# Nanobody recognition of a helix-turn-helix transcriptional regulator

The target is a helix-turn-helix transcriptional regulator from *Paracoccus pantotrophus*.

Target sequence: MKLRAIRESKGLSQAQLGELIGKDQATVQRAETMHKSAKLETYIACADALGVELSDIFTESRSDEEALLVIAYRSASSAARSRVLANLSEAEALPTEDDSRAKKADKGLGG

Starting nanobody: QVQLQESGGGLVQPGGSLRLSCAASGTDFSSDIMGWYRQAPGKERELVASINTRGTGRYAESVEGRFTISRDNVKNTLYLQMNSLKPEDTAMYYCRDVGDDSWGQGTQVTVSS

The structures and the binding outcomes in this document are all computed, and none has been measured in an experiment.

## Round 1: G99S

The first mutation is G to S at position 99, in CDR3 of the binder. G99 has no side chain and only grazes K10, G11 and L12 of the target. Our model suggests that G99S enhances recognition of the target, by a plain margin, and the mutant becomes the incumbent. The S99 side chain now hydrogen-bonds to the backbone of target K10, while the backbone hydrogen bond from binder V98 to target Q16 is lost. The likely reason is that a small hydroxyl adds a polar contact that glycine cannot make.

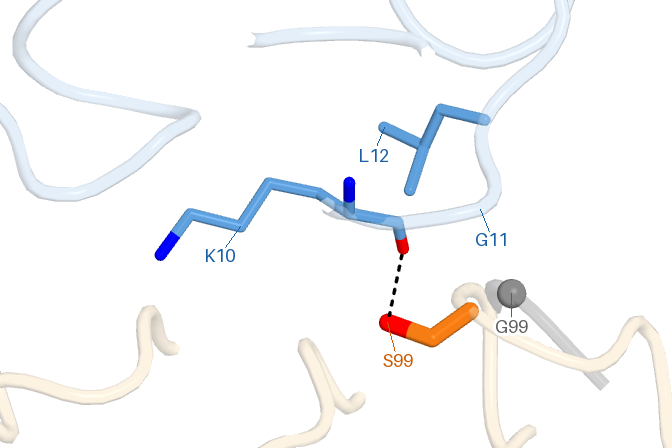
Close-up of G99S, with the old side chain in gray, the new one in orange and target residues K10, G11 and L12 in blue. These views use one predicted model apiece and draw its polar contacts as dashes; the discussion ignores those that don't recur across predictions.

## Round 2: R54H and T56I

Two CDR2 mutations come together: R to H at position 54 and T to I at position 56. R54 hydrogen-bonds to the backbone of target G51, lies against G51 and V52, and forms a salt bridge with E53. T56 makes only marginal contact with D48. R54H plus T56I vs. the incumbent: predicted to be far weaker, so the incumbent stays. The model cannot place the mutant with confidence, so its contacts cannot be read. Histidine is shorter than arginine and mostly uncharged, which may cost the pairing with E53, but the two mutations are not separated.

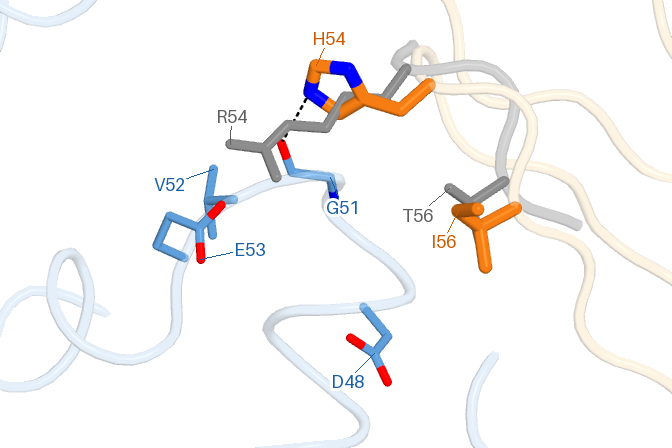
Close-up of R54H and T56I, with target residues D48, G51, V52 and E53.

## Round 3: S50Q and S99P

The next pair is S to Q at position 50, in CDR2, and S to P at position 99, the residue introduced in round 1. S50 lightly touches target L20, and S99 hydrogen-bonds to the backbone of K10. With both mutations in place, the binder is predicted to underperform the incumbent by a large margin, and they are dropped. No reliable pose emerges for the mutant. Proline has no hydroxyl to replace that of S99, and glutamine is bulkier than serine; either change could contribute.

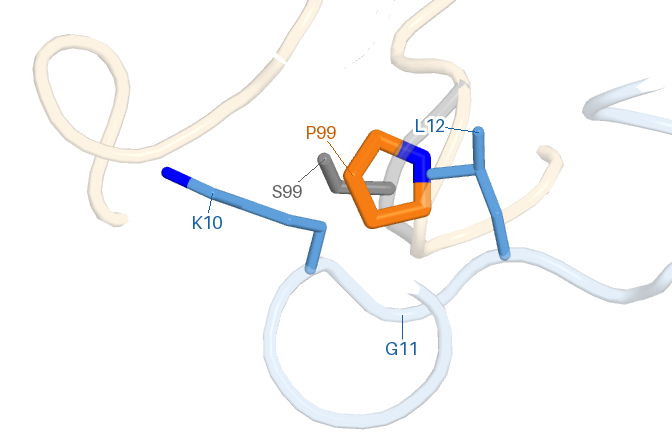
Close-up of S99P, with the variant laid onto the earlier design's pose and target residues K10, G11 and L12 drawn.

## Round 4: N52D and R58L

Two more CDR2 positions change together: N to D at 52 and R to L at 58. The N52 side chain hydrogen-bonds to the backbone of target D48 and rests on G51. R58 hydrogen-bonds to the backbone of L20, contacts I21, D48 and A49, and forms a salt bridge with D48. Our model suggests that the pair severely hinders recognition of the target, and the incumbent is unchanged. The predicted pose is too uncertain to show new contacts. The pair adds a negative charge and removes a positive one close to the acidic D48, a plausible but unseparated cause.

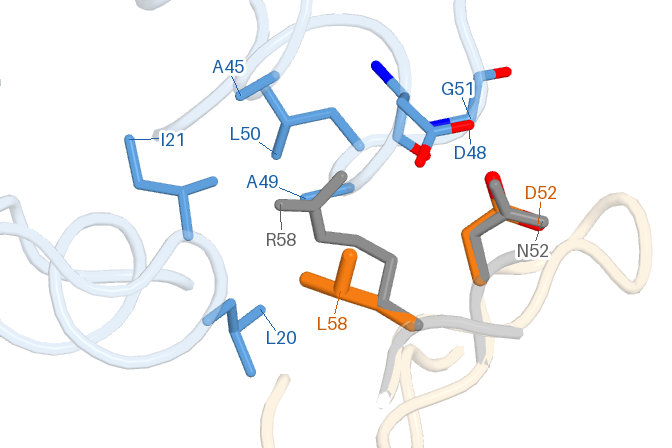
Close-up of R58L and N52D, with the variant laid onto the earlier design's pose and target residues L20, I21, A45, D48, A49, L50 and G51 drawn.

## Round 5: R54E

Position 54 changes alone, from R to E. The incumbent's R54 holds the G51 backbone, leans on G51 and V52, and pairs with the acidic E53. R54E vs. the incumbent: predicted to be weaker, and not carried forward. E54 keeps only its contact with G51. The charge reversal probably explains this, since a negative side chain cannot form a salt bridge with E53 and would tend to repel it.

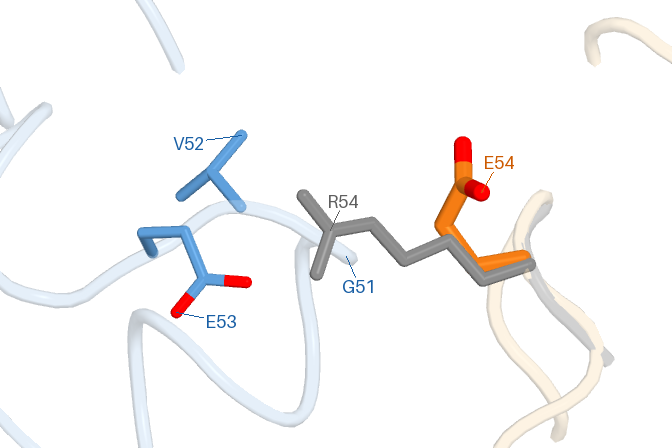
Close-up of R54E, with target residues G51, V52 and E53.

## Round 6: V98T

In CDR3, V changes to T at position 98. V98 sits against L12, Q16 and L20 of the target, a largely greasy patch. With V98T in place, the binder is predicted to underperform the incumbent, which remains V98. The mutant's pose is not resolved well enough to list its contacts. Threonine is close to valine in size but more polar, so a poorer match to the two leucines is the likely reason.

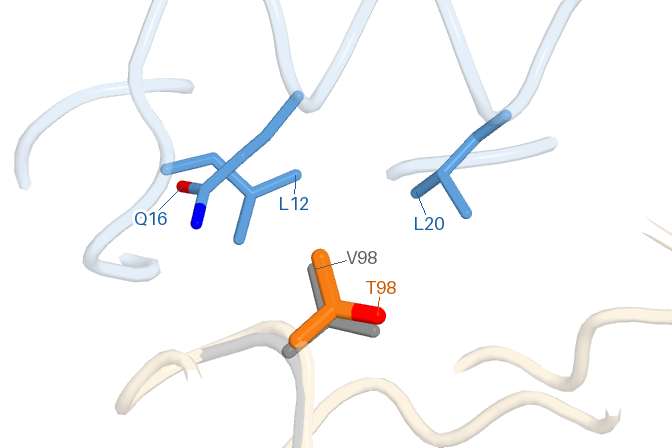
Close-up of V98T, with target residues L12, Q16 and L20.

## Round 7: R58K

Position 58 changes alone, from R to K, which keeps the positive charge. R58 hydrogen-bonds to the L20 backbone, touches I21, D48 and A49, and forms a salt bridge with D48. Our model suggests that R58K strongly hinders recognition of the target, and R58 is retained. The model offers no dependable pose for K58. Charge alone therefore seems insufficient here; arginine's larger head group, with more hydrogen-bonding capacity, may be what matters.

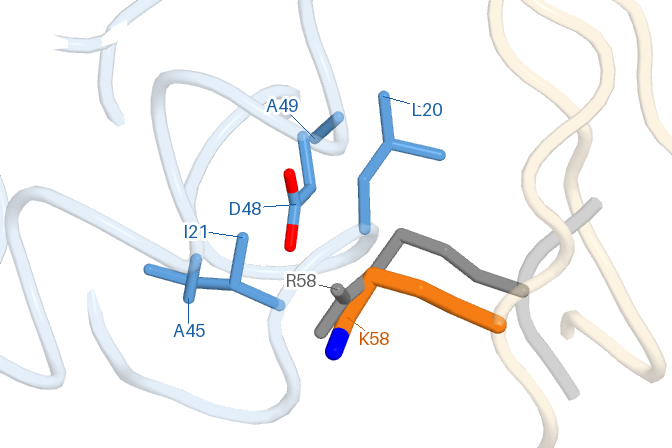
Close-up of R58K, with target residues L20, I21, A45, D48 and A49.

## Round 8: R54Y

R changes to Y at position 54. As before, R54 bonds to the G51 backbone, contacts G51 and V52, and pairs with E53. R54Y vs. the incumbent: predicted to be far weaker, and the mutation is discarded. Y54 cannot be placed confidently. Tyrosine is large but uncharged, so its bulk probably does not make up for the lost salt bridge.

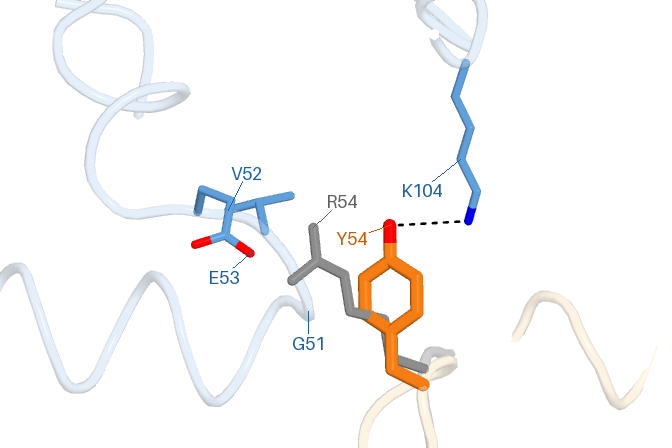
Close-up of R54Y, with target residues G51, V52, E53 and K104.

## Round 9: R96S and D101T

Two CDR3 mutations come together: R to S at position 96 and D to T at position 101. R96 forms a salt bridge with target E19, and D101 brushes Q16. With both in place, the binder is predicted to match the incumbent, which is kept. Neither S96 nor T101 makes steady contact with the target. Elsewhere, I33 trades K10 and L12 for L20, Y37 no longer rests on E19, and the V98 backbone regains its hydrogen bond to Q16. These gains and losses may roughly cancel.

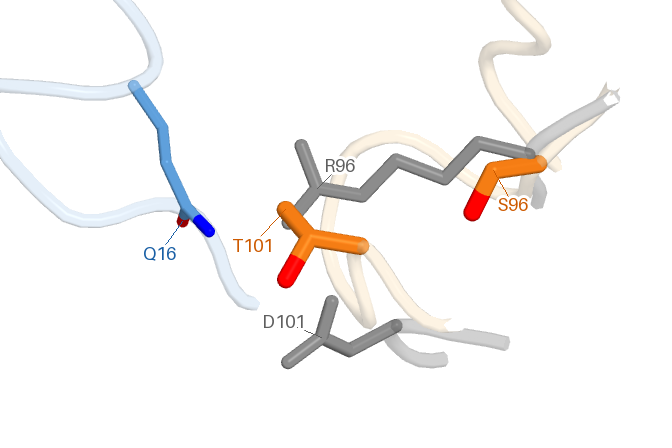
Close-up of R96S and D101T, with the old binder laid onto the new pose and target residue Q16 drawn.

## Round 10: I33V

In CDR1, I changes to V at position 33. I33 contacts K10, L12 and L50 of the target. Our model suggests that I33V hinders recognition of the target, and I33 stays. V33 reaches only L12. Valine is smaller than isoleucine, so it probably covers less of this hydrophobic surface.

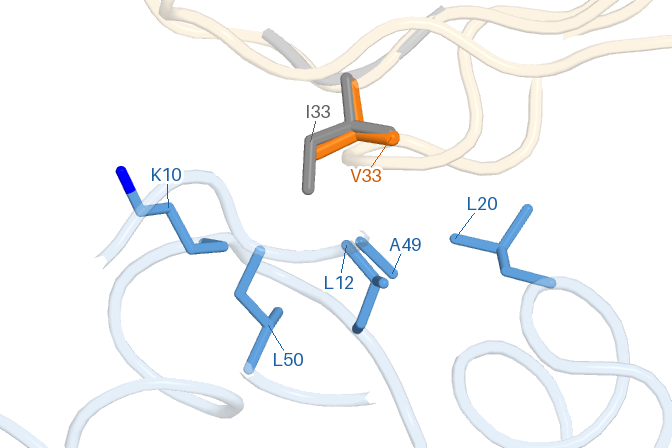
Close-up of I33V, with target residues K10, L12, L20, A49 and L50.

## Round 11: N52F and R58I

Positions 52 and 58 change together again, N to F and R to I. N52 hydrogen-bonds to the D48 backbone and lies on G51; R58 bonds to the L20 backbone, touches I21, D48 and A49, and pairs with D48. N52F plus R58I vs. the incumbent: predicted to be far weaker, so neither is kept. The mutant's pose is unreliable. Both replacements are hydrophobic and can supply neither the side-chain hydrogen bonds nor the positive charge, though their shares of the loss are unknown.

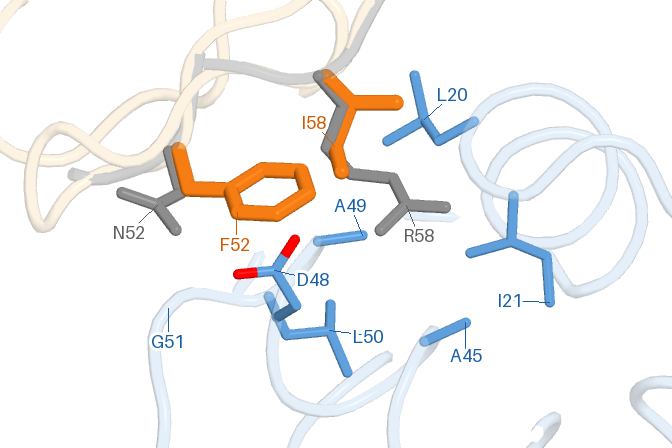
Close-up of R58I and N52F, with the variant laid onto the earlier design's pose and target residues L20, I21, A45, D48, A49, L50 and G51 drawn.

## Round 12: S50Y

Position 50 changes alone, from S to Y. S50 has only slight contact with target L20. With S50Y in place, the binder is predicted to underperform the incumbent by a wide margin, and S50 remains. Y50 has no trustworthy pose. A large aromatic ring in place of a small side chain may simply not fit.

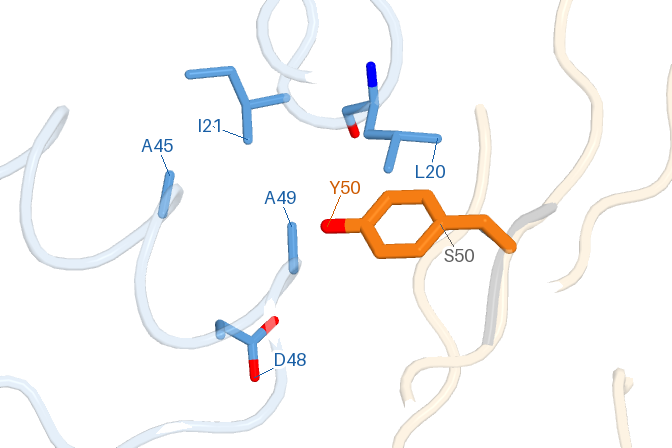
Close-up of S50Y, with the variant laid onto the earlier design's pose and target residues L20, I21, A45, D48 and A49 drawn.

## Round 13: S31L and T53D

S changes to L at position 31, in CDR1, and T to D at position 53, in CDR2. S31 has no steady contact with the target, and T53 merely skims K10. Our model suggests that the pair enhances recognition of the target, by a plain margin, and both mutations enter the incumbent. D53 forms a salt bridge with the basic K10, whereas L31 still makes no steady contact. The new charge pair is the visible candidate for the gain, but L31 is not ruled out.

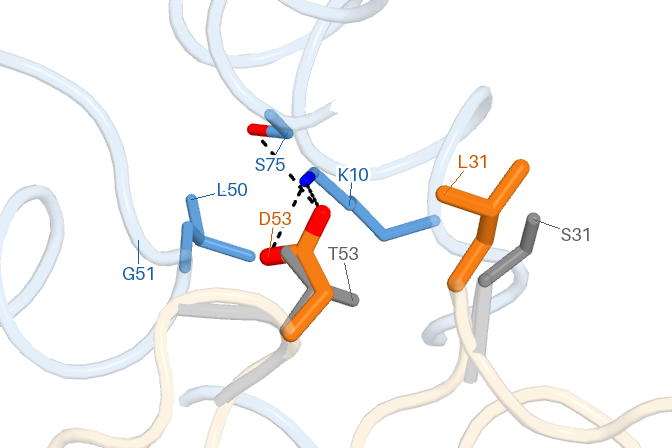
Close-up of T53D and S31L, with the old binder laid onto the new pose and target residues K10, L50, G51 and S75 drawn.

## Round 14: I33L and S50P

I changes to L at position 33 and S to P at position 50. I33 now contacts L12 and L50, and S50 grazes L20. I33L plus S50P vs. the incumbent: predicted to be far weaker, and the incumbent stands. No pose is confident enough to interpret. Leucine is as greasy as isoleucine but shaped differently, and proline is rigid; the result does not show which one matters.

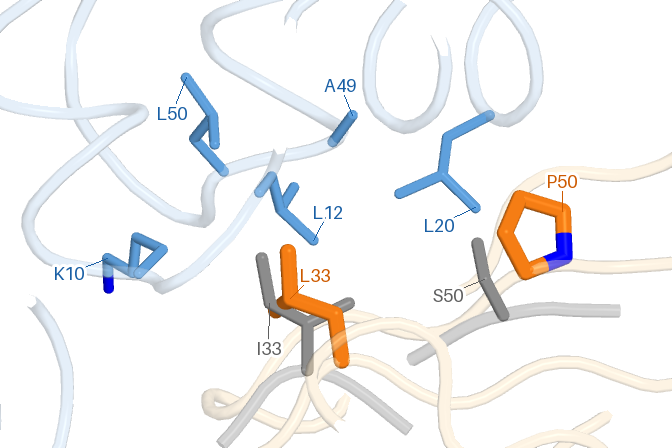
Close-up of I33L and S50P, with target residues K10, L12, L20, A49 and L50.

## Round 15: D101T

D changes to T at position 101, this time without R96S. D101 makes glancing contact with Q16. With D101T in place, the binder is predicted to outperform the incumbent, by a plain margin, and it takes over that role. T101 itself still only skims Q16. Around it, the backbones of V98 and D100 gain hydrogen bonds to Q16 and I33 reaches L20, while I33 loses L12, V98 no longer rests on Q16, and R96 loses its salt bridge with E19. The benefit therefore looks indirect, perhaps through the added backbone bonds.

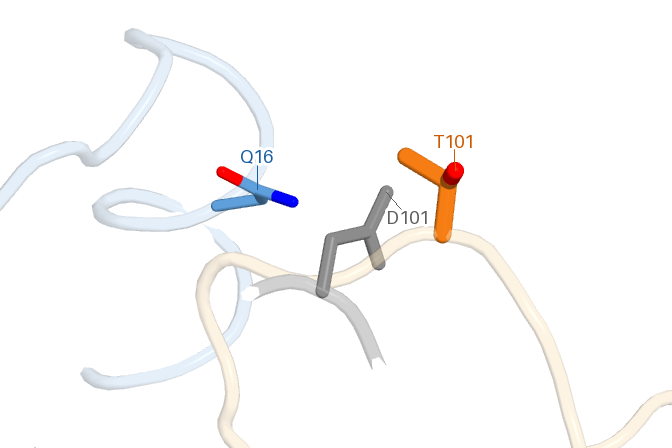
Close-up of D101T, with the old binder laid onto the new pose and target residue Q16 drawn.

## Round 16: V98Y

V changes to Y at position 98. V98 nestles against L12 and L20, and its backbone hydrogen-bonds to Q16. Our model suggests that V98Y strongly hinders recognition of the target, and V98 is kept. Y98 still contacts L12, Q16 and L20, but the backbone bonds to Q16 from positions 98 and 100 disappear, and I33 swaps L20 for K10. The bulky ring probably disturbs its surroundings more than its own contacts repay.

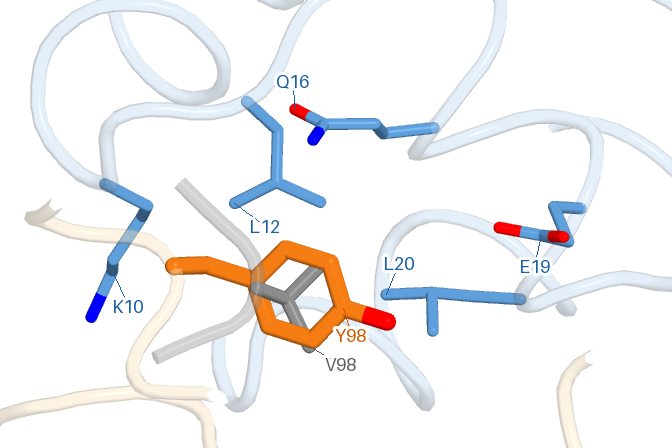
Close-up of V98Y, with the old binder laid onto the new pose and target residues K10, L12, Q16, E19 and L20 drawn.

## Round 17: N52S

N changes to S at position 52, on its own. The N52 side chain hydrogen-bonds to the D48 backbone. N52S vs. the incumbent: predicted to be weaker, and N52 stays. S52 only brushes D48, A49, L50 and G51, and Y37 loses its contact with E19. Serine is polar but shorter, so it probably cannot replace asparagine's hydrogen bond.

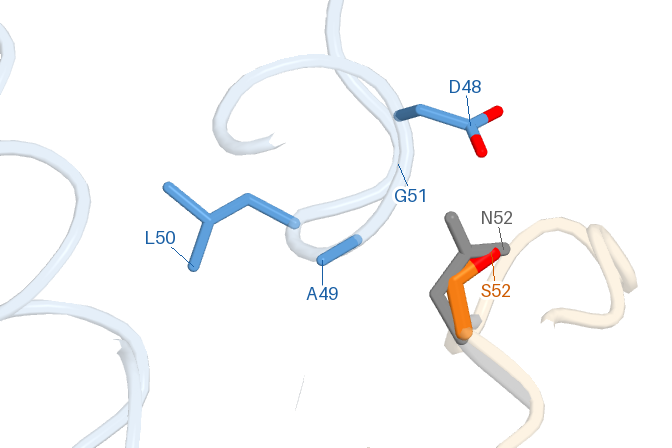
Close-up of N52S, with the old binder laid onto the new pose and target residues D48, A49, L50 and G51 drawn.

## The final design

The best design is the one from round 15, carrying S31L, T53D, G99S and D101T. It is predicted to bind far better than the starting nanobody, with moderate confidence in its modelled interface.

Final nanobody: QVQLQESGGGLVQPGGSLRLSCAASGTDFSLDIMGWYRQAPGKERELVASINDRGTGRYAESVEGRFTISRDNVKNTLYLQMNSLKPEDTAMYYCRDVSDTSWGQGTQVTVSS

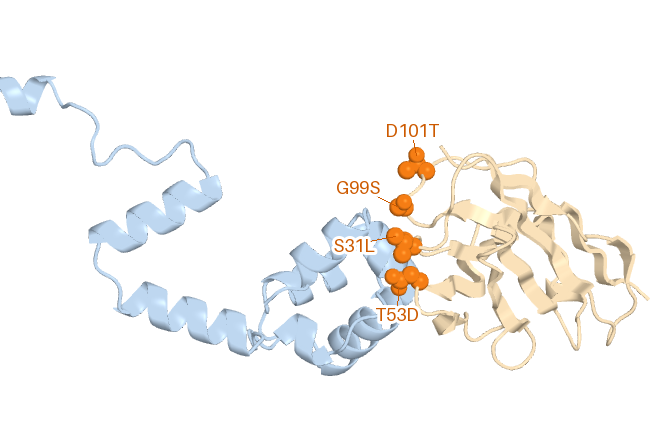
The whole final complex, with the target in pale blue, the binder in pale orange and the side chains that differ from the start as orange spheres.

## What this target wants from a binder

The predictions favor a medium-sized hydrophobic core facing L12, L20 and L50 of the target. Valine suits position 98 better than polar threonine or bulky tyrosine. Isoleucine suits position 33 better than the smaller valine; leucine there remains unresolved, having been tried only alongside S50P.

Around that core, they favor side chains matched to the target's charges and exposed backbone. Arginine at 58 serves D48 and the L20 backbone, and even lysine is a poor substitute. Arginine at 54 serves the G51 backbone, with E53 close by; glutamate and tyrosine both fare worse. Asparagine at 52 holds the D48 backbone better than serine does. Aspartate at 53 can pair with K10, though its benefit is not separated from that of S31L.

In CDR3, serine at 99 is favored over glycine, and threonine at 101 over aspartate. The final model has S99 bonding to Q16 through its backbone, not to K10 through its side chain, so the exact role of S99 is uncertain. The salt bridge from R96 to E19 is absent from the final model, so it appears dispensable.

The predictions advise against a large aromatic at 50, where serine is best left alone, and against losing or reversing the positive charge at 54 or 58.